# Editing a minibinder against a nuclear transport factor 2 family protein

The target, a nuclear transport factor 2 family protein: MDRASQAVRPAADLVRSYYQRVDAGDVDGVLDLFDPEAVYRRPGYEPMRGRDALNAFYRSERVIEHGTHTVVTVTEQLPRVAVSGEFTGTLRSGKQVSLEFADFFTVGTDGRFSHRETYFYSPLV

The starting binder: QSLEDAFIYSDAESRRRALREFREYFGGAEVDLEAALRTALIIAGAFLPERSEEVLSDLEEIVRNRR

Structure prediction before any mutation:
């Protein structure tokens, strides 16, 4: 397999690479996927703007010790990509979690994410 | 509630905005309906007890746009 191929990478492959890198704990690799001015919105945090905020989040502020994202659906309508999936993991407290999630990515013209937004399913009572 | 629970739930305004954006970008006929519905239900989940009529209207709009 020639990994030096010049083929343009589809946005869905970029999104799947994100989950592979974050699950591997590859923080620098995760940050490489984002534009330096990217914004990430998720529950429990003010919007995280720019490389320094994202670095602090992924390296230190995440409550997750380790986990696995399983992608269930990927829907491309460029510049937007919508993901639904499942997350299973262990928090730094030792607590186990299993959640369904939705992620929205915006892919900039340079092929990096300019925006990510995450939602978790919360069952109705 | 634990602090972890606080990090899971989005506020209702954020979820309404996300559903509107989802409908605008992903409500077309070319989008897989099952994928769209699964994604929309996840977005809608946390605030359905509080705003069910508005959320249901947004979900119905997504389904209609796929006819």
């Amino acid at each position: 397999m020639d990994r030096a191929s010049q083929a343009v990478r589809p946005a869905a492959d970029l999104v799947r690479s994100y989950y592979q890198r974050v699950d591997a704990g590859d923080v620098d690799g995760v940050l490489d996927l984002f534009d330096p001015e990217a914004v990430y919105r998720r529950p429990g945090y003010e919007p995280m703007r720019g490389r320094d905020a994202l670095n602090a989040f992924y390296r230190s502020e995440r409550v997750i010790e380790h986990g696995t994202h399983t992608v269930v659906t990927v829907t491309e309508q460029l510049p937007r990509v919508a993901v639904s999936g499942e997350f299973t993991g262990t928090l730094r407290s030792g607590k186990q979690v299993s959640l369904e999630f939705a992620d929205f990515f915006t892919v900039g013209t340079d092929g990096r994410f300019s925006h990510r937004e995450t939602y978790f399913y919360s069952p109705l009572v | 509630q634990s602090l972890e629970d606080a990090f899971i739930y989005s506020d209702a305004e954020s979820r309404r905005r996300a559903l509107r954006e989802f409908r605008e970008y992903f409500g077309g006929a070319e989008v897989d309906l099952e994928a769209a519905l699964r994604t929309a239900l996840i977005i809608a989940g946390a605030f359905l007890p509080e705003r069910s009529e508005e959320v249901l209207s947004d979900l119905e709009e997504i389904v209609r746009n796929r006819r």

Every structure and binding outcome described here was computed rather than measured.

1. The first trial changed the binder's isoleucine 8 to methionine and threonine 39 to serine, and the pair underperformed the start in silico. Ile8, in a loop, had rested against the target's Leu99 and Phe120, while Thr39 in helix 3 had met the target's Phe104. The variant could not be placed reliably on the target, and neither edit could be blamed alone. The start remained the working design.

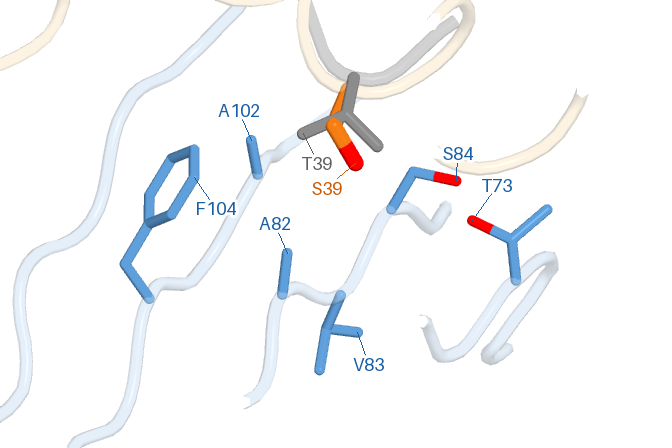
Threonine 39 to serine, with the old side chain in gray, the new one in orange and target residues, including Ala82, Ser84 and Phe104, in blue. Dashes in these pictures mark polar contacts in a single prediction; the discussion ignores those that don't recur across predictions.

2. Changing tyrosine 9 to glutamate left the binder behind in the prediction. This loop residue had leaned on the target's Ser122, and with glutamate there was no dependable bound arrangement to inspect. Trading an aromatic ring for a negative charge may have removed useful packing surface. The edit was dropped.

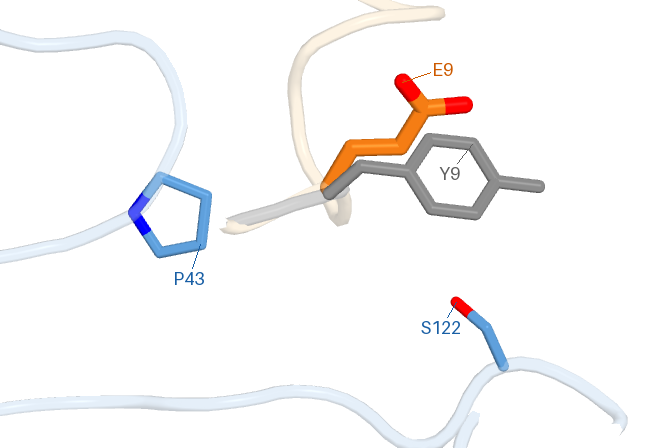
Tyrosine 9 to glutamate, beside the target's Pro43 and Ser122.

3. With leucine 41 to arginine, the modelled interaction got much stronger. Leucine, in helix 3, had only grazed the target's Tyr121, whereas arginine formed a salt bridge with the target's Glu100, a plausible source of the gain. The binder also shifted, bringing its Leu3 onto target Leu91 and its Ala6 onto target Arg42 and Val63, while its Ile8 left target Leu99 and Phe120. This became the working design.

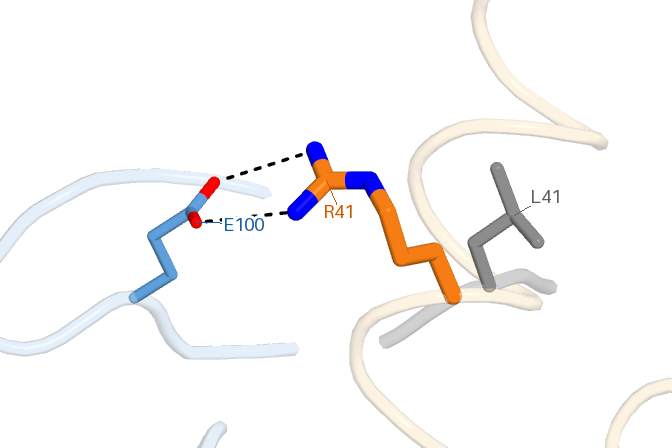
Leucine 41 to arginine, with the target's Glu100.

4. Tyrosine 9 to phenylalanine left the prediction about level. In the shifted complex, either ring lay against the target's Arg42, Pro43 and Tyr119. Removing the hydroxyl cost hydrogen bonds to target Glu117 and the backbone of target Thr118, so the ring seemed to matter more than those bonds. The working design kept tyrosine.

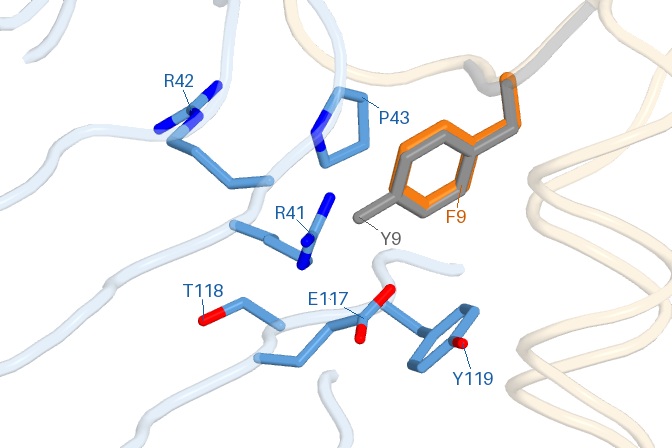
Tyrosine 9 to phenylalanine, among the target's Arg42, Pro43, Glu117, Thr118 and Tyr119.

5. Tyrosine 25 to aspartate, together with glycine 28 to glutamine, came out far behind in the prediction. From helix 2, Tyr25 had covered a stretch of target sheet that included Arg80, Val81, Ala82 and Phe104. Aspartate retained only Arg80, albeit with a salt bridge, and the binder's Gln28, in a loop, found no lasting partner. The binder shifted too. Uncovering nonpolar surface may have been costly, though the edits were not separated. Neither was kept.

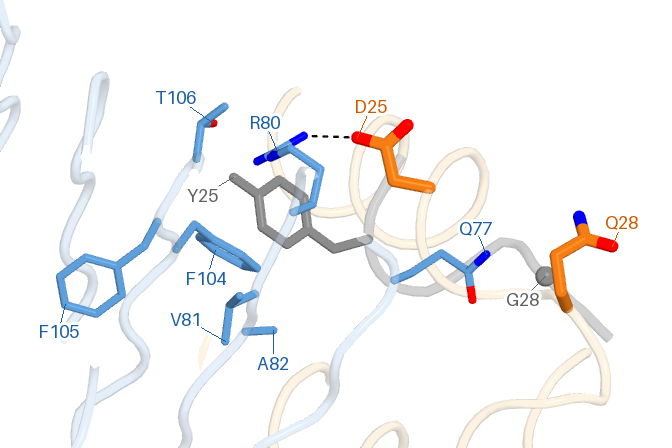
Tyrosine 25 to aspartate and glycine 28 to glutamine, with the target's Gln77, Arg80, Ala82 and Phe104.

6. Isoleucine 8 to phenylalanine made the design less likely to bind, by the model. Isoleucine had been sitting against the target's Ser122, but the larger ring merely brushed the target's Pro43. Nearby, binder Ala6 lost target Val63 and binder Phe7 lost target Leu91, suggesting that a rigid, bulky group in this loop unsettled its neighbors. Isoleucine stayed.

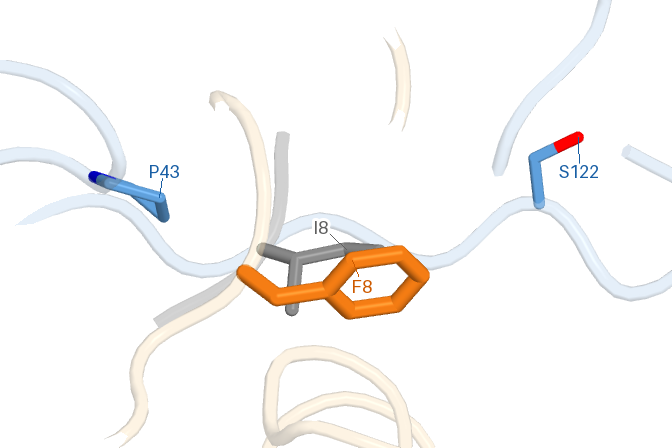
Isoleucine 8 to phenylalanine, near the target's Pro43 and Ser122.

7. Tyrosine 25 to valine outperformed the working design in silico. Valine gave up tyrosine's hydrogen bonds to the target's Gln77, Phe105 and Thr106, but still nestled against Arg80, Ala82 and Phe104 and added Thr75. A helical turn away, the binder's Glu21 gained contacts with target Glu117 and Tyr119. A compact nonpolar side chain may have let helix 2 settle more comfortably on the sheet. The edit was carried forward.

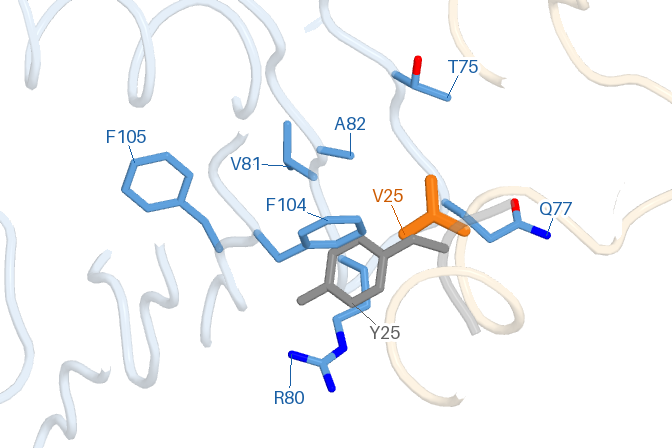
Tyrosine 25 to valine, with the target's Thr75, Arg80, Ala82 and Phe104.

8. The modelled interaction got weaker with arginine 17 to asparagine and alanine 46 to asparagine. In helix 2, Arg17 had formed a salt bridge with the target's Glu117, despite lying near the target's positive Arg41. The shorter, neutral asparagine hardly reached either. In helix 3, Asn46 kept alanine's contact with target Tyr119 and added a hydrogen bond to the backbone of target Phe120. The lost bridge may have outweighed that gain, but neither edit was tested alone. Both were dropped.

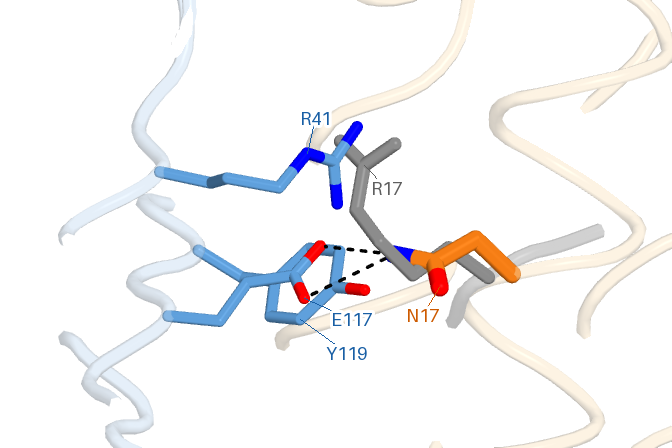
Arginine 17 to asparagine, with the target's Arg41, Glu117 and Tyr119.

9. Isoleucine 8 to arginine made little difference to predicted binding. Like phenylalanine before it, arginine gave up the target's Ser122 and only skimmed Pro43. Losing Ser122 was therefore unlikely to explain phenylalanine's setback by itself, and a flexible chain may simply have been easier to accommodate. The working design was unchanged.

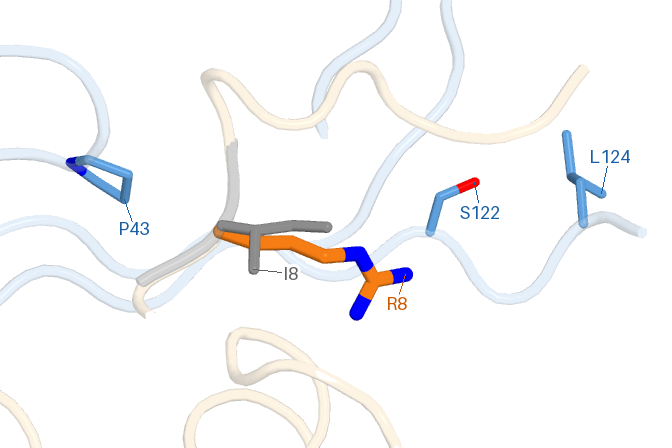
Isoleucine 8 to arginine, near the target's Pro43, Ser122 and Leu124.

10. Pairing arginine 17 to lysine with valine 25 to tyrosine made the design far less likely to bind, by the model. Lysine preserved the salt bridge to target Glu117. Tyrosine again reached the target's Val81 and Phe105 but lost Thr75, and the binder's Glu21 came away from target Phe104 and Glu117. This agreed with the earlier preference for valine, although lysine could have contributed to the drop. Neither edit was retained.

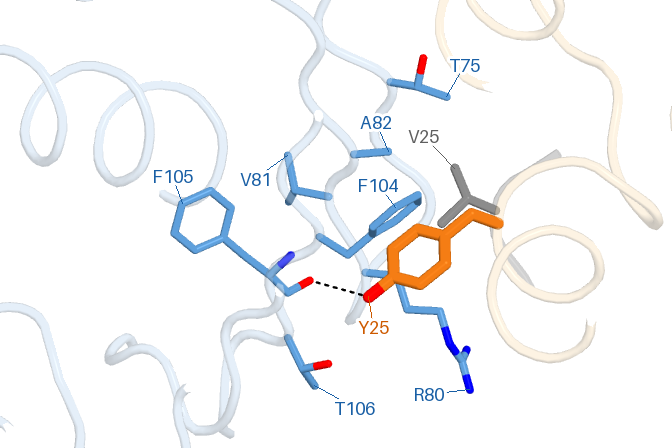
Valine 25 to tyrosine, with the target's Thr75, Arg80, Val81, Phe104 and Phe105.

11. Phenylalanine 7 to tyrosine performed about as well as the working design in silico. In helix 1, phenylalanine had sat among the target's nonpolar Leu91, Leu99 and Phe120, and the more polar tyrosine held on to Phe120 alone. The contacts did not explain why this cost so little. Phenylalanine stayed.

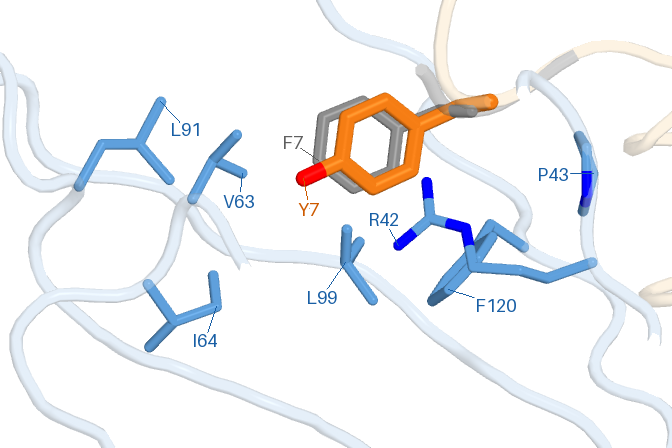
Phenylalanine 7 to tyrosine, among the target's Val63, Leu91, Leu99 and Phe120.

12. Phenylalanine 22 to tryptophan plus valine 25 to glutamine underperformed by a wide margin in silico. In helix 2, tryptophan made fuller contact with the target's Phe104 than phenylalanine had. Glutamine hydrogen-bonded with target Arg80 and, through a backbone bond, Gln77, but gave up valine's packing against Thr75, Ala82 and Phe104. A polar residue at 25 again looked unsuitable, though the added bulk at 22 might also have hurt. Both edits were discarded.

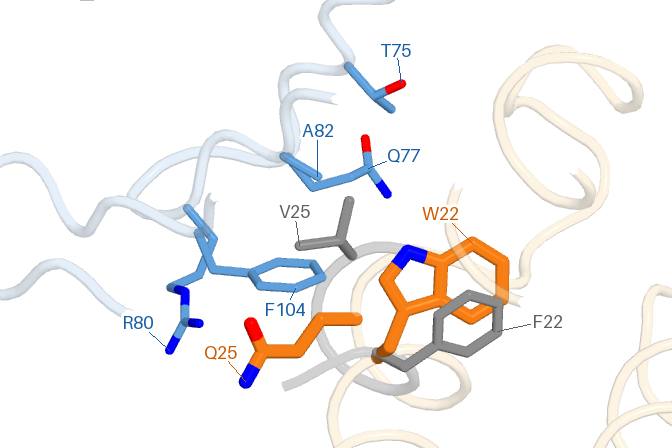
Valine 25 to glutamine and phenylalanine 22 to tryptophan, with the target's Gln77, Arg80 and Phe104.

13. After glutamate 24 to glutamine, the modelled interaction was essentially unchanged. This helix 2 residue exchanged a salt bridge with the target's Arg80 for a hydrogen bond and packing against the same side chain. A neutral polar partner apparently served about as well as a charged one. The working design kept glutamate.

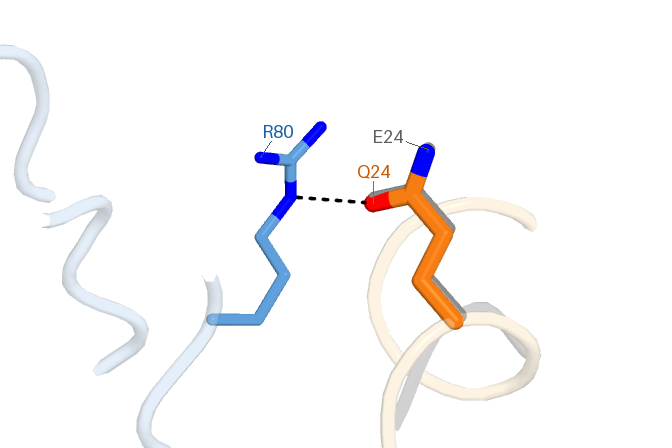
Glutamate 24 to glutamine, beside the target's Arg80.

14. Arginine 41 to lysine finished roughly even in the prediction. Lysine kept the salt bridge to the target's Glu100, supporting the idea that a positive charge on a long side chain was what leucine had lacked. Arginine remained in place.

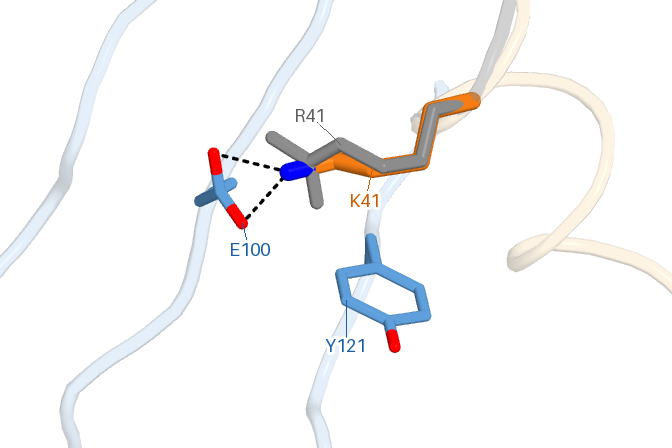
Arginine 41 to lysine, with the target's Glu100 and Tyr121.

15. Glutamate 21 to leucine and glycine 28 to aspartate together came out ahead in the prediction. In helix 2, Glu21 had formed a salt bridge with target Arg80 but sat close to the similarly charged target Glu117. Leucine lay against both, and against target Phe104, without that repulsion. In the loop, Asp28 hydrogen-bonded to target Gln77, where glycine had made no consistent contact. Either edit could have supplied the gain, and both entered the working design.

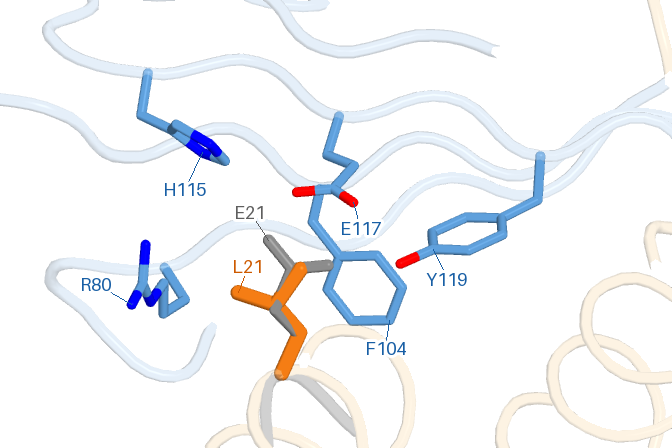
Glutamate 21 to leucine, with the target's Arg80, Phe104, Glu117 and Tyr119.

16. With phenylalanine 22 to leucine, the modelled interaction got much weaker. Both side chains made only glancing contact with the target's Phe104, so their direct contacts did not explain the drop. The binder's Phe26 did lose its hold on Phe104, hinting that the ring at 22 helped position its neighbors. The edit was dropped.

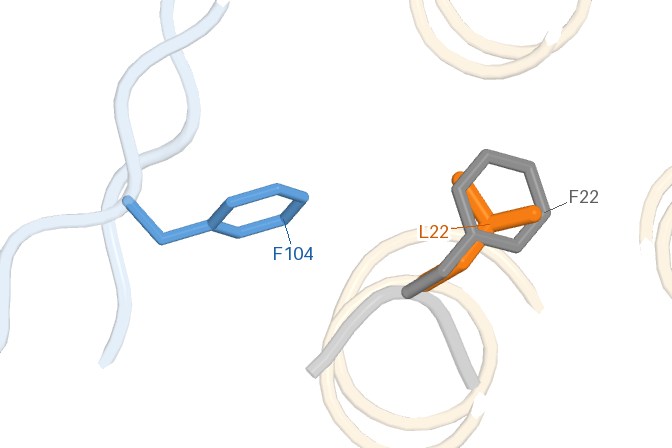
Phenylalanine 22 to leucine, near the target's Phe104.

17. Leucine 3 to glutamine with alanine 35 to glutamine left the design about as likely to bind, by the model. In helix 1, Gln3 kept target Leu91 and added target Lys95. In helix 3, Gln35 kept target Thr73 and hydrogen-bonded to target Thr75. Losses elsewhere, including the backbone hydrogen bond between binder Asp5 and target Gly44, may have offset these additions. Neither edit was carried forward.

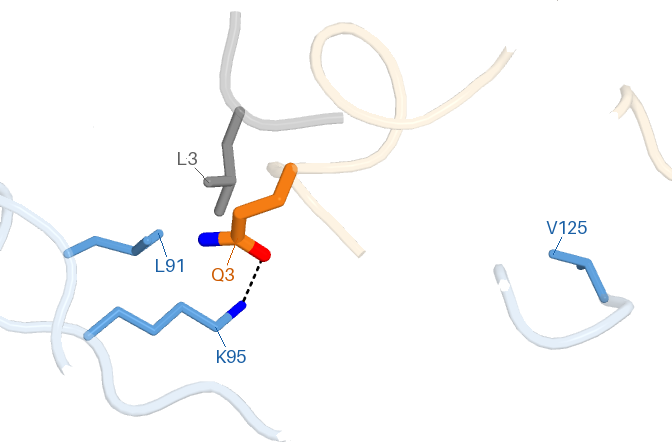
Leucine 3 to glutamine, with the target's Leu91, Lys95 and Val125.

The best design overall came from trial 15 and stood far ahead of the start in the prediction, with a confidently modelled interface. It carried glutamate 21 to leucine, tyrosine 25 to valine, glycine 28 to aspartate and leucine 41 to arginine.

Its sequence: QSLEDAFIYSDAESRRRALRLFREVFGDAEVDLEAALRTARIIAGAFLPERSEEVLSDLEEIVRNRR

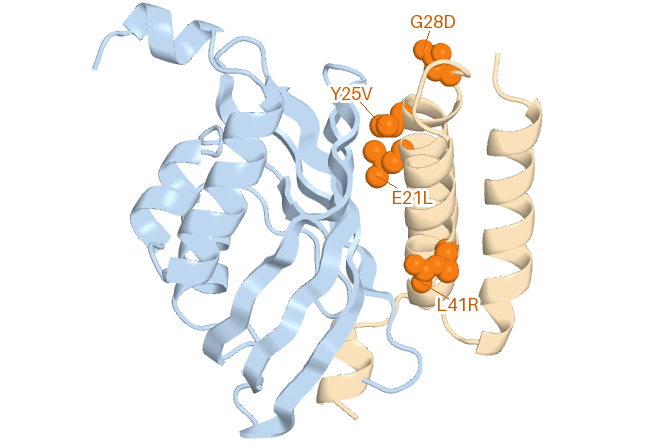
The whole final complex, with the target in pale blue, the binder in pale orange and side chains that differ from the start as orange spheres.

Against this target, the predictions favored nonpolar cover for the sheet around Ala82 and Phe104, supplied by the binder's Leu21, Val25, Phe26 and Ile43. Binder position 25 did best with compact valine, and position 22 with phenylalanine despite its slight direct contact. Elsewhere, the binder's Phe7 and Ile42 extended the packing, while an aromatic ring at 9, with or without a hydroxyl, suited the target's Arg42, Pro43 and Tyr119.

Around that packing, the clearest predicted preference was for arginine or lysine at binder position 41, facing the target's Glu100, which the binder's Arg38 also engaged. Paired edits gave more tentative support to a positive residue at 17 and an uncharged one at 21, both near target Glu117, and to a hydrogen-bond partner at 28 for target Gln77. Binder position 24 accepted glutamate or glutamine.

The binder substitutions to avoid, by the model, were phenylalanine at 8, glutamate at 9, leucine at 22 and tyrosine at 25. Aspartate and glutamine at 25 also looked unfavorable, although each was tried only alongside another edit.